# Designing a nanobody against a Planctomycetota response regulator

The target is a response regulator transcription factor from Planctomycetota, and the sequence used here may cover just one of its domains. The site spans several helical segments and the short loops linking them, with a mix of charged and hydrophobic side chains.

Target sequence: MSRLVVQEGQEVRLDNPPQSRLSTLSPRERELLRVLAKGMSLKEAATVLGISYKTADKQKASLMSKLDIHDRVELARYAIREGMVQP

Starting nanobody (VHH): EVQLAESGGGLVEPGGSLRLSCAASGRISDFFGVGWGRQAPGKQRELVATILRNGFIFYVDSVKGRFTISRDNAKNTVYLQMNSLKPEDTAVYYCNAVSPSNLDPSGASWGQGTQVTVSS

Structure prediction before any mutation:
């Protein structure tokens, strides 16, 4: 049995690596998450990844669904929690 | 419609350095982004470094810390400084430019390429 315990100013992940939702992402989806979390717009992210805006939009929708994320703030918080970008 | 001409490729030993240049026929400040891709034998062409008009820079993980992209808008030139070269860096390197009016990858401009060979 696993649970997440979250406190202000602390991150506590009791059960992460084998069940990490990051493992459900394709390599392209993970890189898209990283560049969006750094502050690039979707157009900028598509350009640096060499994909069309339409493809980037589909991949963004896919990664957000896989992570159960609904907006940009959640995406940034998730990336910081998982150590993909610095707070 | 823009023409891109790469230079600076060659044969180098592992650990060596090369500096690639890309001369553009138009103003590089007008593009949404400029950068470099490479294609190794038997592989798909991949972007390796990009600098966006607003200054964001992106590198693929395999070259981070070893390659540095820069540009000189006055000379309409994009550079790629490649240090600590490895045999797996062997490829044809292409300059790339993305127009703000067409961000689709199929609409990007590419040069003719310059060969980089890192022999062990």
């Amino acid at each position: 049995m696993s649970r997440l315990v979250v406190q202000e100013g602390q991150e506590v992940r009791l059960d992460n690596p084998p069940q990490s939702r990051l493992s459900t992402l394709s390599p392209r989806e993970r890189e898209l998450l990283r560049v969006l979390a750094k502050g690039m717009s979707l157009k900028e992210a598509a350009t640096v990844l060499g994909i069309s805006y339409k493809t980037a939009d589909k991949q963004k929708a896919s990664l957000m669904s896989k992570l159960d994320i609904h907006d940009r703030v959640e995406l940034a918080r998730y990336a910081i929690r998982e150590g993909m970008v610095q707070p | 419609e823009v023409q891109l001409a790469e230079s600076g490729g060659g044969l180098v030993e592992p650990g060596g350095s090369l500096r690639l240049s890309c001369a553009a026929s138009g103003r590089i400040s007008d593009f949404f982004g400029v950068g470099w891709g490479r294609q190794a034998p038997g592989k798909q062409r991949e972007l390796v470094a990009t600098i966006l008009r607003n200054g964001f820079i992106f590198y693929v993980d395999s070259v981070k810390g070893r390659f540095t992209i820069s540009r000189d808008n006055a000379k309409n030139t994009v550079y790629l400084q490649m240090n600590s070269l490895k045999p797996e860096d062997t490829a044809v390197y292409y300059c790339n430019a993305v127009s703000p009016s067409n961000l689709d990858p199929s609409g990007a401009s590419w040069g003719q390429g310059t060969q980089v060979t890192v022999s062990s």

All structures and binding outcomes here come from computational prediction, and none is an experimental measurement. Numbering runs sequentially along each chain instead of following an antibody scheme, and mutations always refer to the binder.

In the starting model, the binder's CDR1 places Phe32 against target Lys43, Glu44 and Thr47. CDR2 covers a stretch from target Glu31 to Leu49, with binder Asn54 hydrogen bonding to Glu44. CDR3 reaches target Lys43, Thr47 and the loop from Gly50 to Ser52. Each variant is built on the current lead and compared with it, beginning with this design.

## The CDR loops around target Glu44

The first variant combines F32M and D104G, and it is predicted to bind far worse. Binder Phe32 normally lies across target Lys43, Glu44 and Thr47, while binder Asp104 only grazes target Ser52. The variant cannot be placed reliably on the target, so there are no new contacts to inspect. Trading a rigid ring for flexible methionine could weaken the fit, and glycine could loosen CDR3, but the two effects cannot be separated.

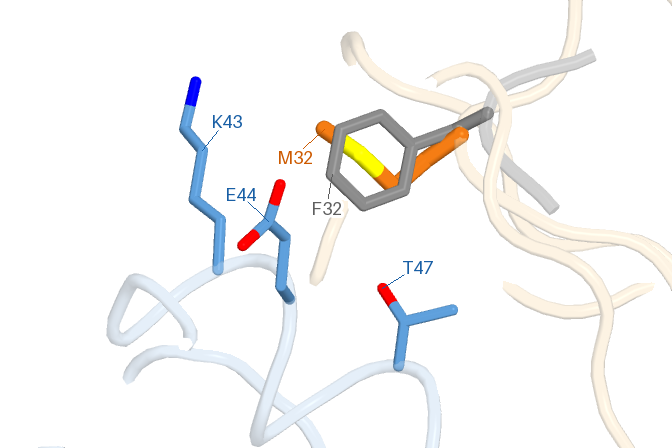
F32M beside target Lys43, Glu44 and Thr47, with the old side chain in gray, the new one in orange and target residues in blue. The close-ups each come from a single predicted structure, whose polar contacts are dashed; only those that persist from model to model count as bonds in the text.

F56K, in CDR2, is predicted to be helpful. The binder's phenylalanine rests against target Gly39, Met40 and Glu44, whereas lysine forms a salt bridge with Glu44 and a hydrogen bond to the Gly39 backbone. A positive amine probably suits these oxygen atoms better than a nonpolar ring does. Target Glu31 also loses its contact with binder Phe58 and its close approach to the like-charged binder Asp61, which may relieve some repulsion. F56K is carried forward in the current lead.

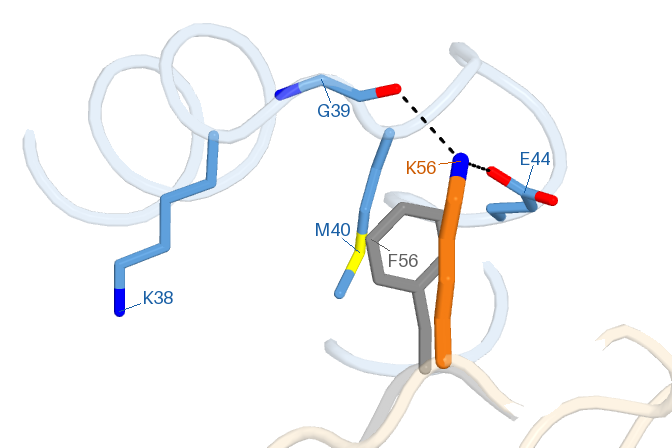
F56K with target Lys38, Gly39, Met40 and Glu44.

Adding F58K, D104G and P105R together is predicted to be very harmful. In the lead, binder Phe58 covers target Val35, Met40 and Val48, and binder Pro105 lies along target Gly50, Ile51 and Ser52. The variant has no dependable binding geometry. Two largely nonpolar contact surfaces become charged, and replacing proline while adding a neighboring glycine probably makes CDR3 floppier. Any of these changes could be responsible.

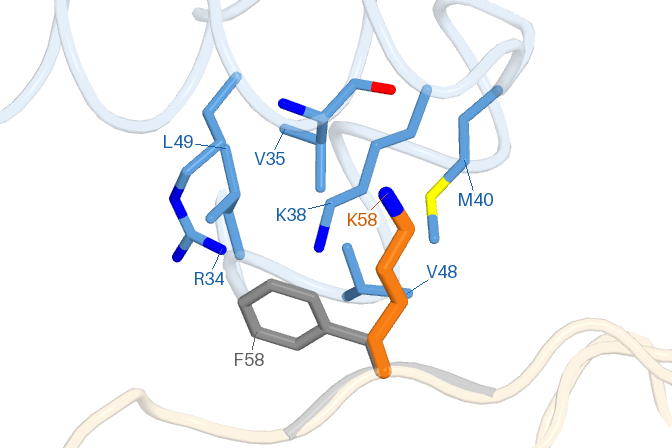
F58K, laid onto the earlier design's pose, near target Val35, Met40, Val48 and Leu49.

## Binder position 32 and its neighbors

With F32L and T50F, the nanobody is predicted to bind much worse. Binder Thr50 sits against target Val48, where a phenyl ring may be too large, while leucine removes the aromatic surface facing target Lys43, Glu44 and Thr47. The model finds no convincing placement that would show which matters more.

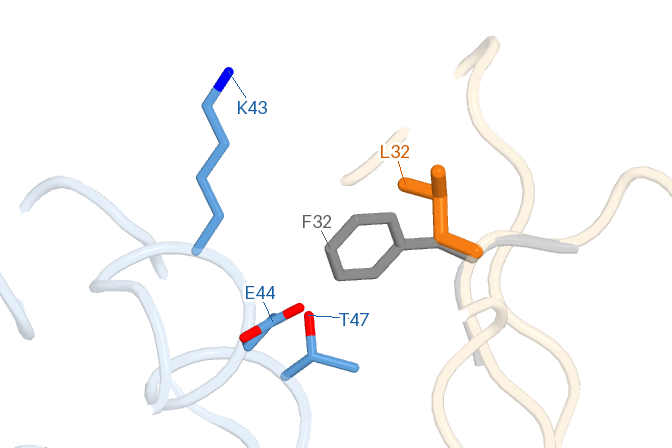
F32L, laid onto the earlier design's pose, with target Lys43, Glu44 and Thr47.

F32L alone is also predicted to be strongly harmful. Again the complex is too uncertain to read. Leucine is hydrophobic but smaller and not flat, so this lead may rely on the ring's coverage of target Lys43, Glu44 and Thr47. Because F32L is enough to cause a large loss here, the previous variant says little about T50F.

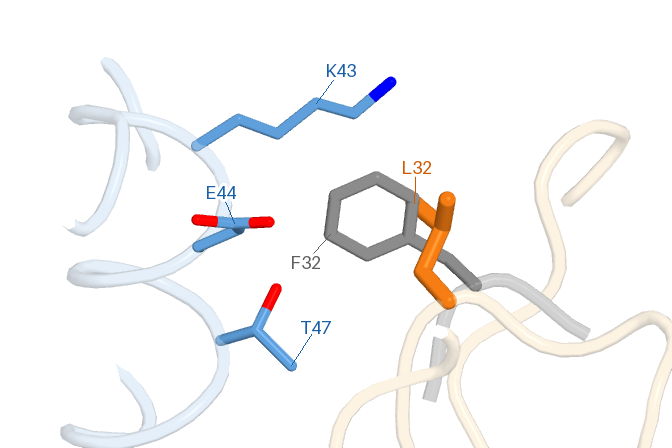
F32L facing target Lys43, Glu44 and Thr47.

The F32W variant is predicted to bind far worse. Tryptophan touches target Thr47 and makes a hydrogen bond to it, but gives up phenylalanine's contacts with target Lys43 and Glu44. The larger ring apparently cannot lie across the helix in the same way, and the extra hydrogen bond does not seem to compensate.

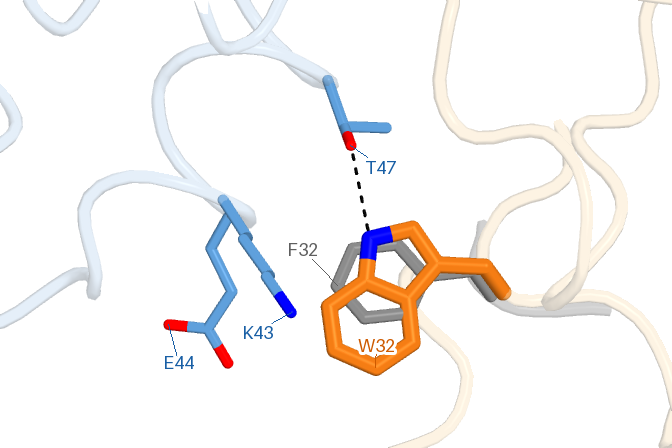
F32W next to target Lys43, Glu44 and Thr47.

Combining F32L, L52Q and V98R gives a variant predicted to bind much worse. In the lead, binder Leu52 nestles against target Glu44, Thr47 and Val48, and binder Val98 also meets Thr47. Polar or charged replacements could be costly in those positions. However, no trustworthy complex emerges, and F32L already has that effect alone, so neither of the other mutations can be judged.

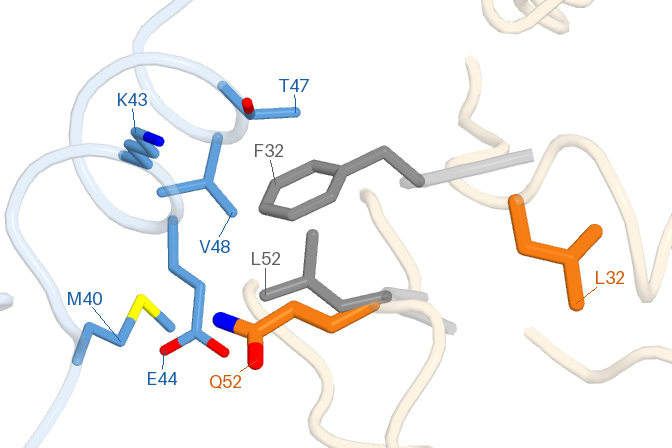
L52Q and F32L, laid onto the earlier design's pose, with target Met40, Lys43, Glu44, Thr47 and Val48.

## The CDR2 and CDR3 sides of the interface

The pair F58H and D104Y is predicted to be helpful. Histidine at binder position 58 keeps the contacts with target Val35 and Val48, gives up Met40 and adds a hydrogen bond to Glu31. Its polar ring is a plausible match for a hydrophobic patch bordered by an acid. At binder position 104, an aspartate that hardly reaches target Ser52 becomes a tyrosine lying against target Thr47, Gly50 and Ile51.

Binder Pro105 loses its contacts with that target loop, so tyrosine appears to take over the job of covering it. Either mutation or both could account for the gain, and both join Lys56 in the current lead.

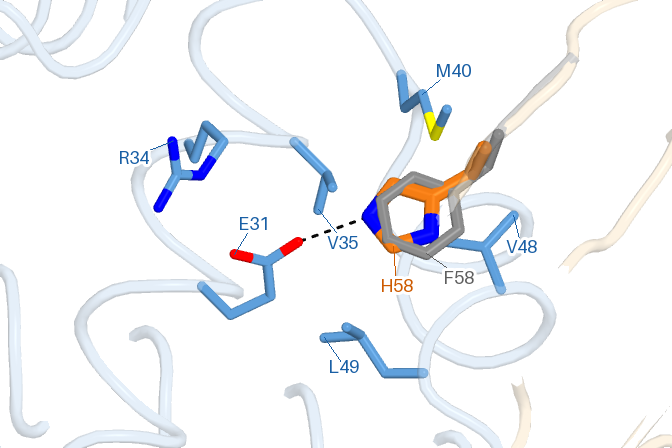
F58H among target Glu31, Val35, Met40, Val48 and Leu49.

V98L with L103I, both in CDR3, is predicted to be very harmful. Binder Val98 touches target Thr47 in the lead, and binder Leu103 touches target Lys43. Both replacements stay hydrophobic, yet the variant has no well-defined position on the target. Altered branching or the extra carbon at position 98 might disturb the loop, but the contacts cannot identify the cause.

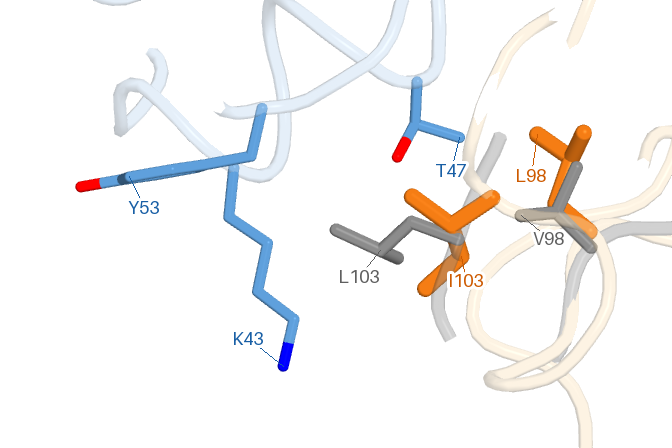
L103I and V98L, laid onto the earlier design's pose, near target Lys43, Thr47 and Tyr53.

The I57M variant is predicted to bind worse. Isoleucine and methionine at this CDR2 position both make only marginal contact with target Met40, so the interface offers no explanation. The β-branched isoleucine may help support the binder's own strand.

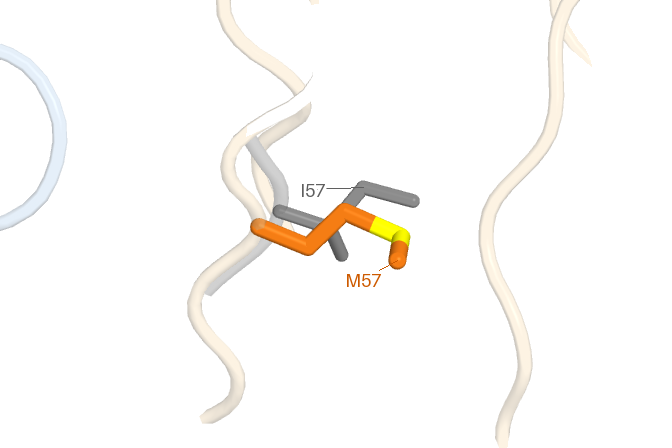
I57M, with no target residue close enough to be drawn.

Together, F32L, K56M and L103I are predicted to be helpful. Binder Leu32 keeps the contacts with target Lys43 and Glu44 but not Thr47. Binder Met56 exchanges the Glu44 salt bridge for contacts with target Lys38 and Met40, and binder Leu52 now reaches Met40 too. Binder Ile103 touches target Ala46 and Tyr53 as well as Lys43. Broader nonpolar contact may outweigh the lost charge pair, although no single mutation can take the credit. All three enter the current lead.

Notice that F32L is predicted to be very harmful on an earlier lead, so its effect seems to depend on its surroundings. One possibility is that binder Tyr104, which now also covers target Thr47, makes the ring at position 32 less necessary.

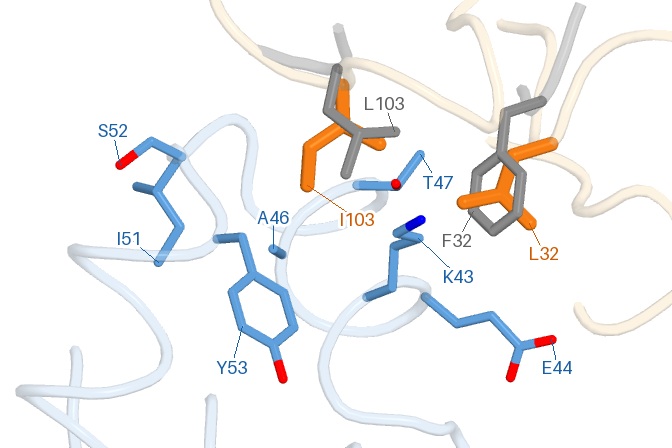
L103I and F32L with target Lys43, Glu44, Ala46, Thr47 and Tyr53.

## The surface over target Thr47 and Val48

L52W is predicted to be highly harmful. Binder Leu52 sits centrally among target Met40, Glu44, Thr47 and Val48, and with tryptophan the model no longer settles on a credible complex. A space bordered by so many residues probably has little room for a double ring.

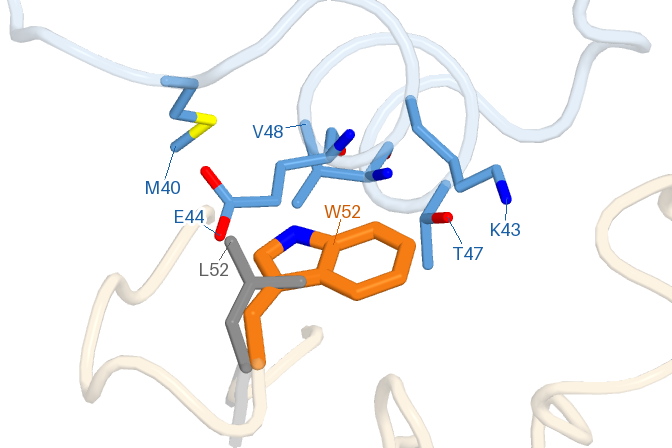
L52W, laid onto the earlier design's pose, amid target Met40, Glu44, Thr47 and Val48.

With G33V in CDR1, the design is predicted to bind far worse. Binder Gly33 only brushes target Thr47, whereas valine presses against both Thr47 and Val48. Meanwhile, binder Leu52 loses those same two residues, and the binder's framework Leu47 loses target Gly50. The added side chain seems to act as a wedge, making its own contacts at the expense of established ones.

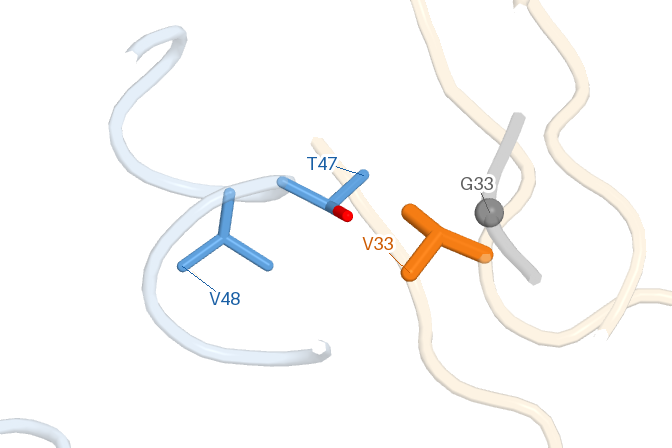
G33V against target Thr47 and Val48.

G33A is predicted to be harmful too, though less severely. Alanine still hardly touches target Thr47, but binder Leu32 loses target Glu44 and binder Leu52 loses Thr47. The trend from glycine through alanine to valine suggests that even a methyl group interferes, through crowding or a change in backbone shape.

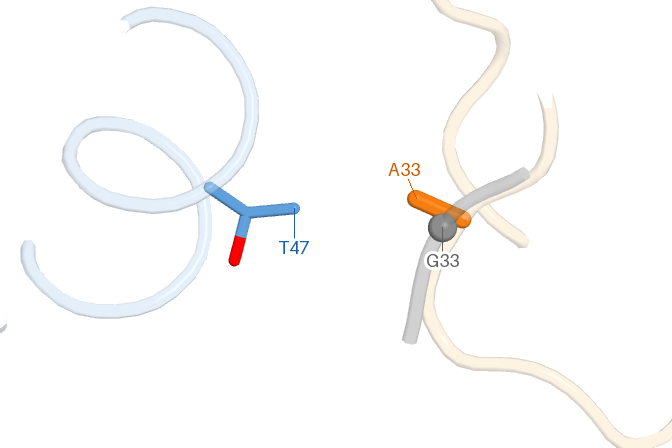
G33A near target Thr47.

The L52Y variant is predicted to bind much worse. As with tryptophan, no reliable arrangement replaces leucine's fit against target Met40, Glu44, Thr47 and Val48. Both results point to a position that suits a compact aliphatic side chain better than a large aromatic one.

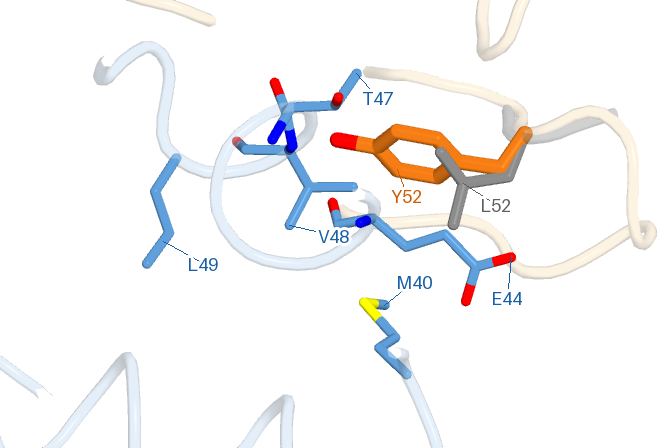
L52Y, laid onto the earlier design's pose, with target Met40, Glu44, Thr47, Val48 and Leu49.

## The edges near target Glu31 and Lys43

Restoring two starting residues with L32F and H58F is predicted to be harmful. Binder Phe32 regains target Thr47, and binder Phe58 touches target Glu31, Val35, Val48 and Leu49, but histidine's hydrogen bond to Glu31 disappears. Wider contact evidently does not guarantee a better prediction. A nonpolar ring beside that carboxylate is a plausible cost, though position 32 may contribute as well. The lead keeps Leu32 and His58.

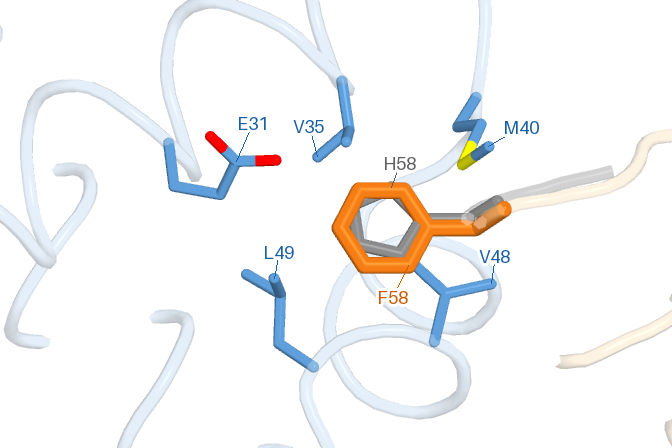
H58F beside target Glu31, Val35, Val48 and Leu49.

I103V is predicted to be harmless, leaving binding about the same. Valine retains the contacts with target Lys43 and Tyr53 and loses the one with Ala46, which therefore seems to contribute little. With no clear gain, the current lead keeps Ile103.

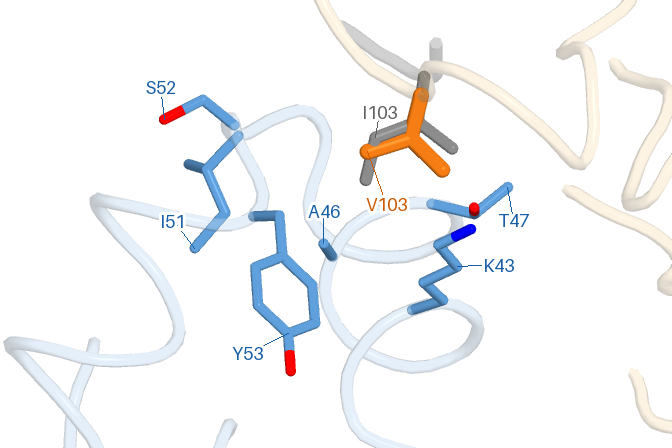
I103V with target Lys43, Ala46 and Tyr53.

A variant carrying H58W, V98Q and Y104L is predicted to bind far worse. Binder Trp58 preserves the hydrogen bond to target Glu31 and touches Val48 and Leu49, while binder Gln98 still meets target Thr47. Binder Leu104, however, only skims target Ser52, abandoning tyrosine's contacts with Thr47, Gly50 and Ile51.

Elsewhere, binder Pro105 returns to target Ile51 and Ser52, binder Met56 gains target Gly39, and binder Leu47 loses target Gly50. Losing the tyrosine is the most visible suspect, but tryptophan's bulk or glutamine's polarity could also matter. The Glu31 hydrogen bond is not enough to protect the predicted binding.

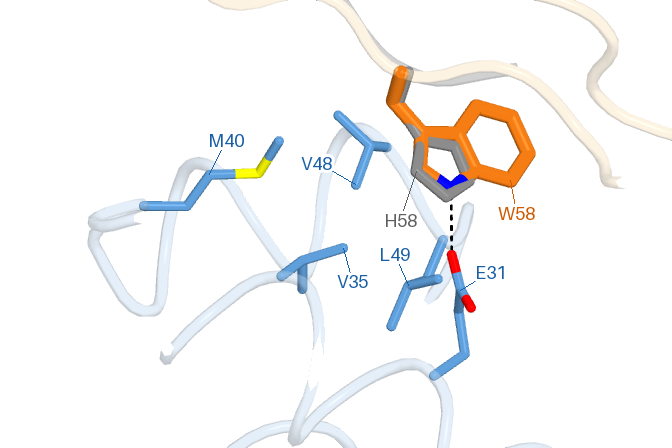
H58W near target Glu31, Val35, Val48 and Leu49.

P100R with I103L is predicted to be harmless, with essentially unchanged binding. The backbone of binder Pro100 hydrogen bonds to target Lys43, which arginine only just reaches. Binder Leu103 keeps target Lys43 and Tyr53 but not Ala46. Unless the two mutations offset each other, neither lost contact appears essential. The current lead stays as it is.

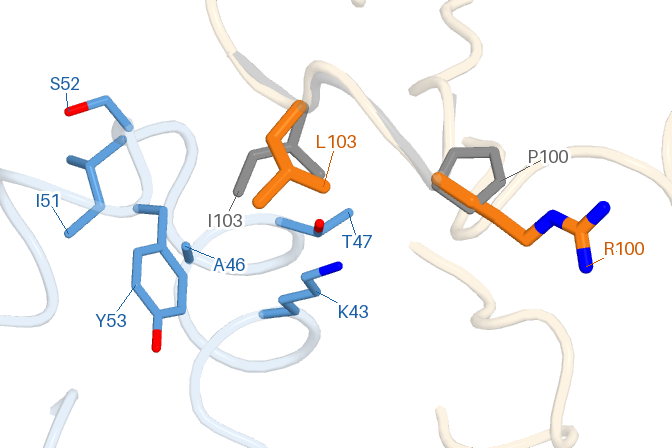
I103L and P100R around target Lys43, Ala46 and Tyr53.

## The complete interface

The best design overall is the lead produced by F32L, K56M and L103I. Relative to the start, it carries F32L, F56M, F58H, L103I and D104Y. It is predicted to bind far better than the starting nanobody, and its modelled interface is well defined.

Final sequence: EVQLAESGGGLVEPGGSLRLSCAASGRISDFLGVGWGRQAPGKQRELVATILRNGMIHYVDSVKGRFTISRDNAKNTVYLQMNSLKPEDTAVYYCNAVSPSNIYPSGASWGQGTQVTVSS

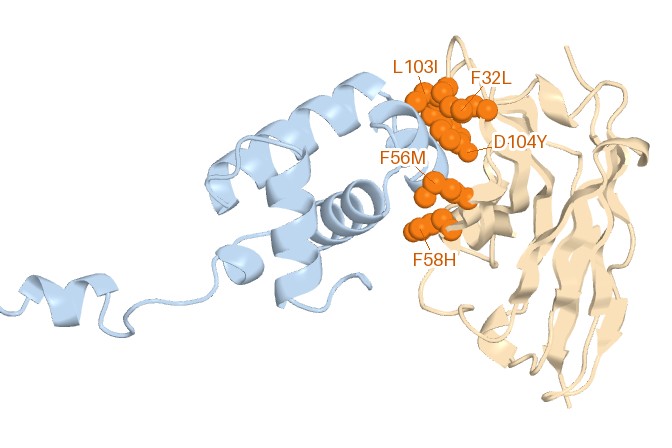
The whole final complex, with the target in pale blue, the binder in pale orange and side chains that differ from the start as orange spheres.

## What this target wants from a binder

The predictions favor a close, mostly nonpolar fit over target Met40, Glu44, Thr47 and Val48. Binder Leu52 occupies the center, with Gly33 apparently leaving room for it. Binder Thr50, Val98 and the Asn54 hydrogen bond to Glu44 complete this region, although none is tested alone.

At the edges, the favored combination has binder His58 bridging target Glu31 and Val48, and binder Tyr104 covering target Thr47, Gly50 and Ile51. Binder position 103 accepts isoleucine, valine or leucine against target Lys43 and Tyr53. At position 56, lysine is predicted to beat phenylalanine, while methionine serves in the best combination. Position 32 depends on context, with phenylalanine favored early and leucine accommodated in the final design.

The predictions argue against large aromatics at binder position 52, alanine or valine at 33, tryptophan at 32 and methionine at 57. Above all, they favor judging a mutation by what happens to its neighbors, since a new contact can displace a more useful one.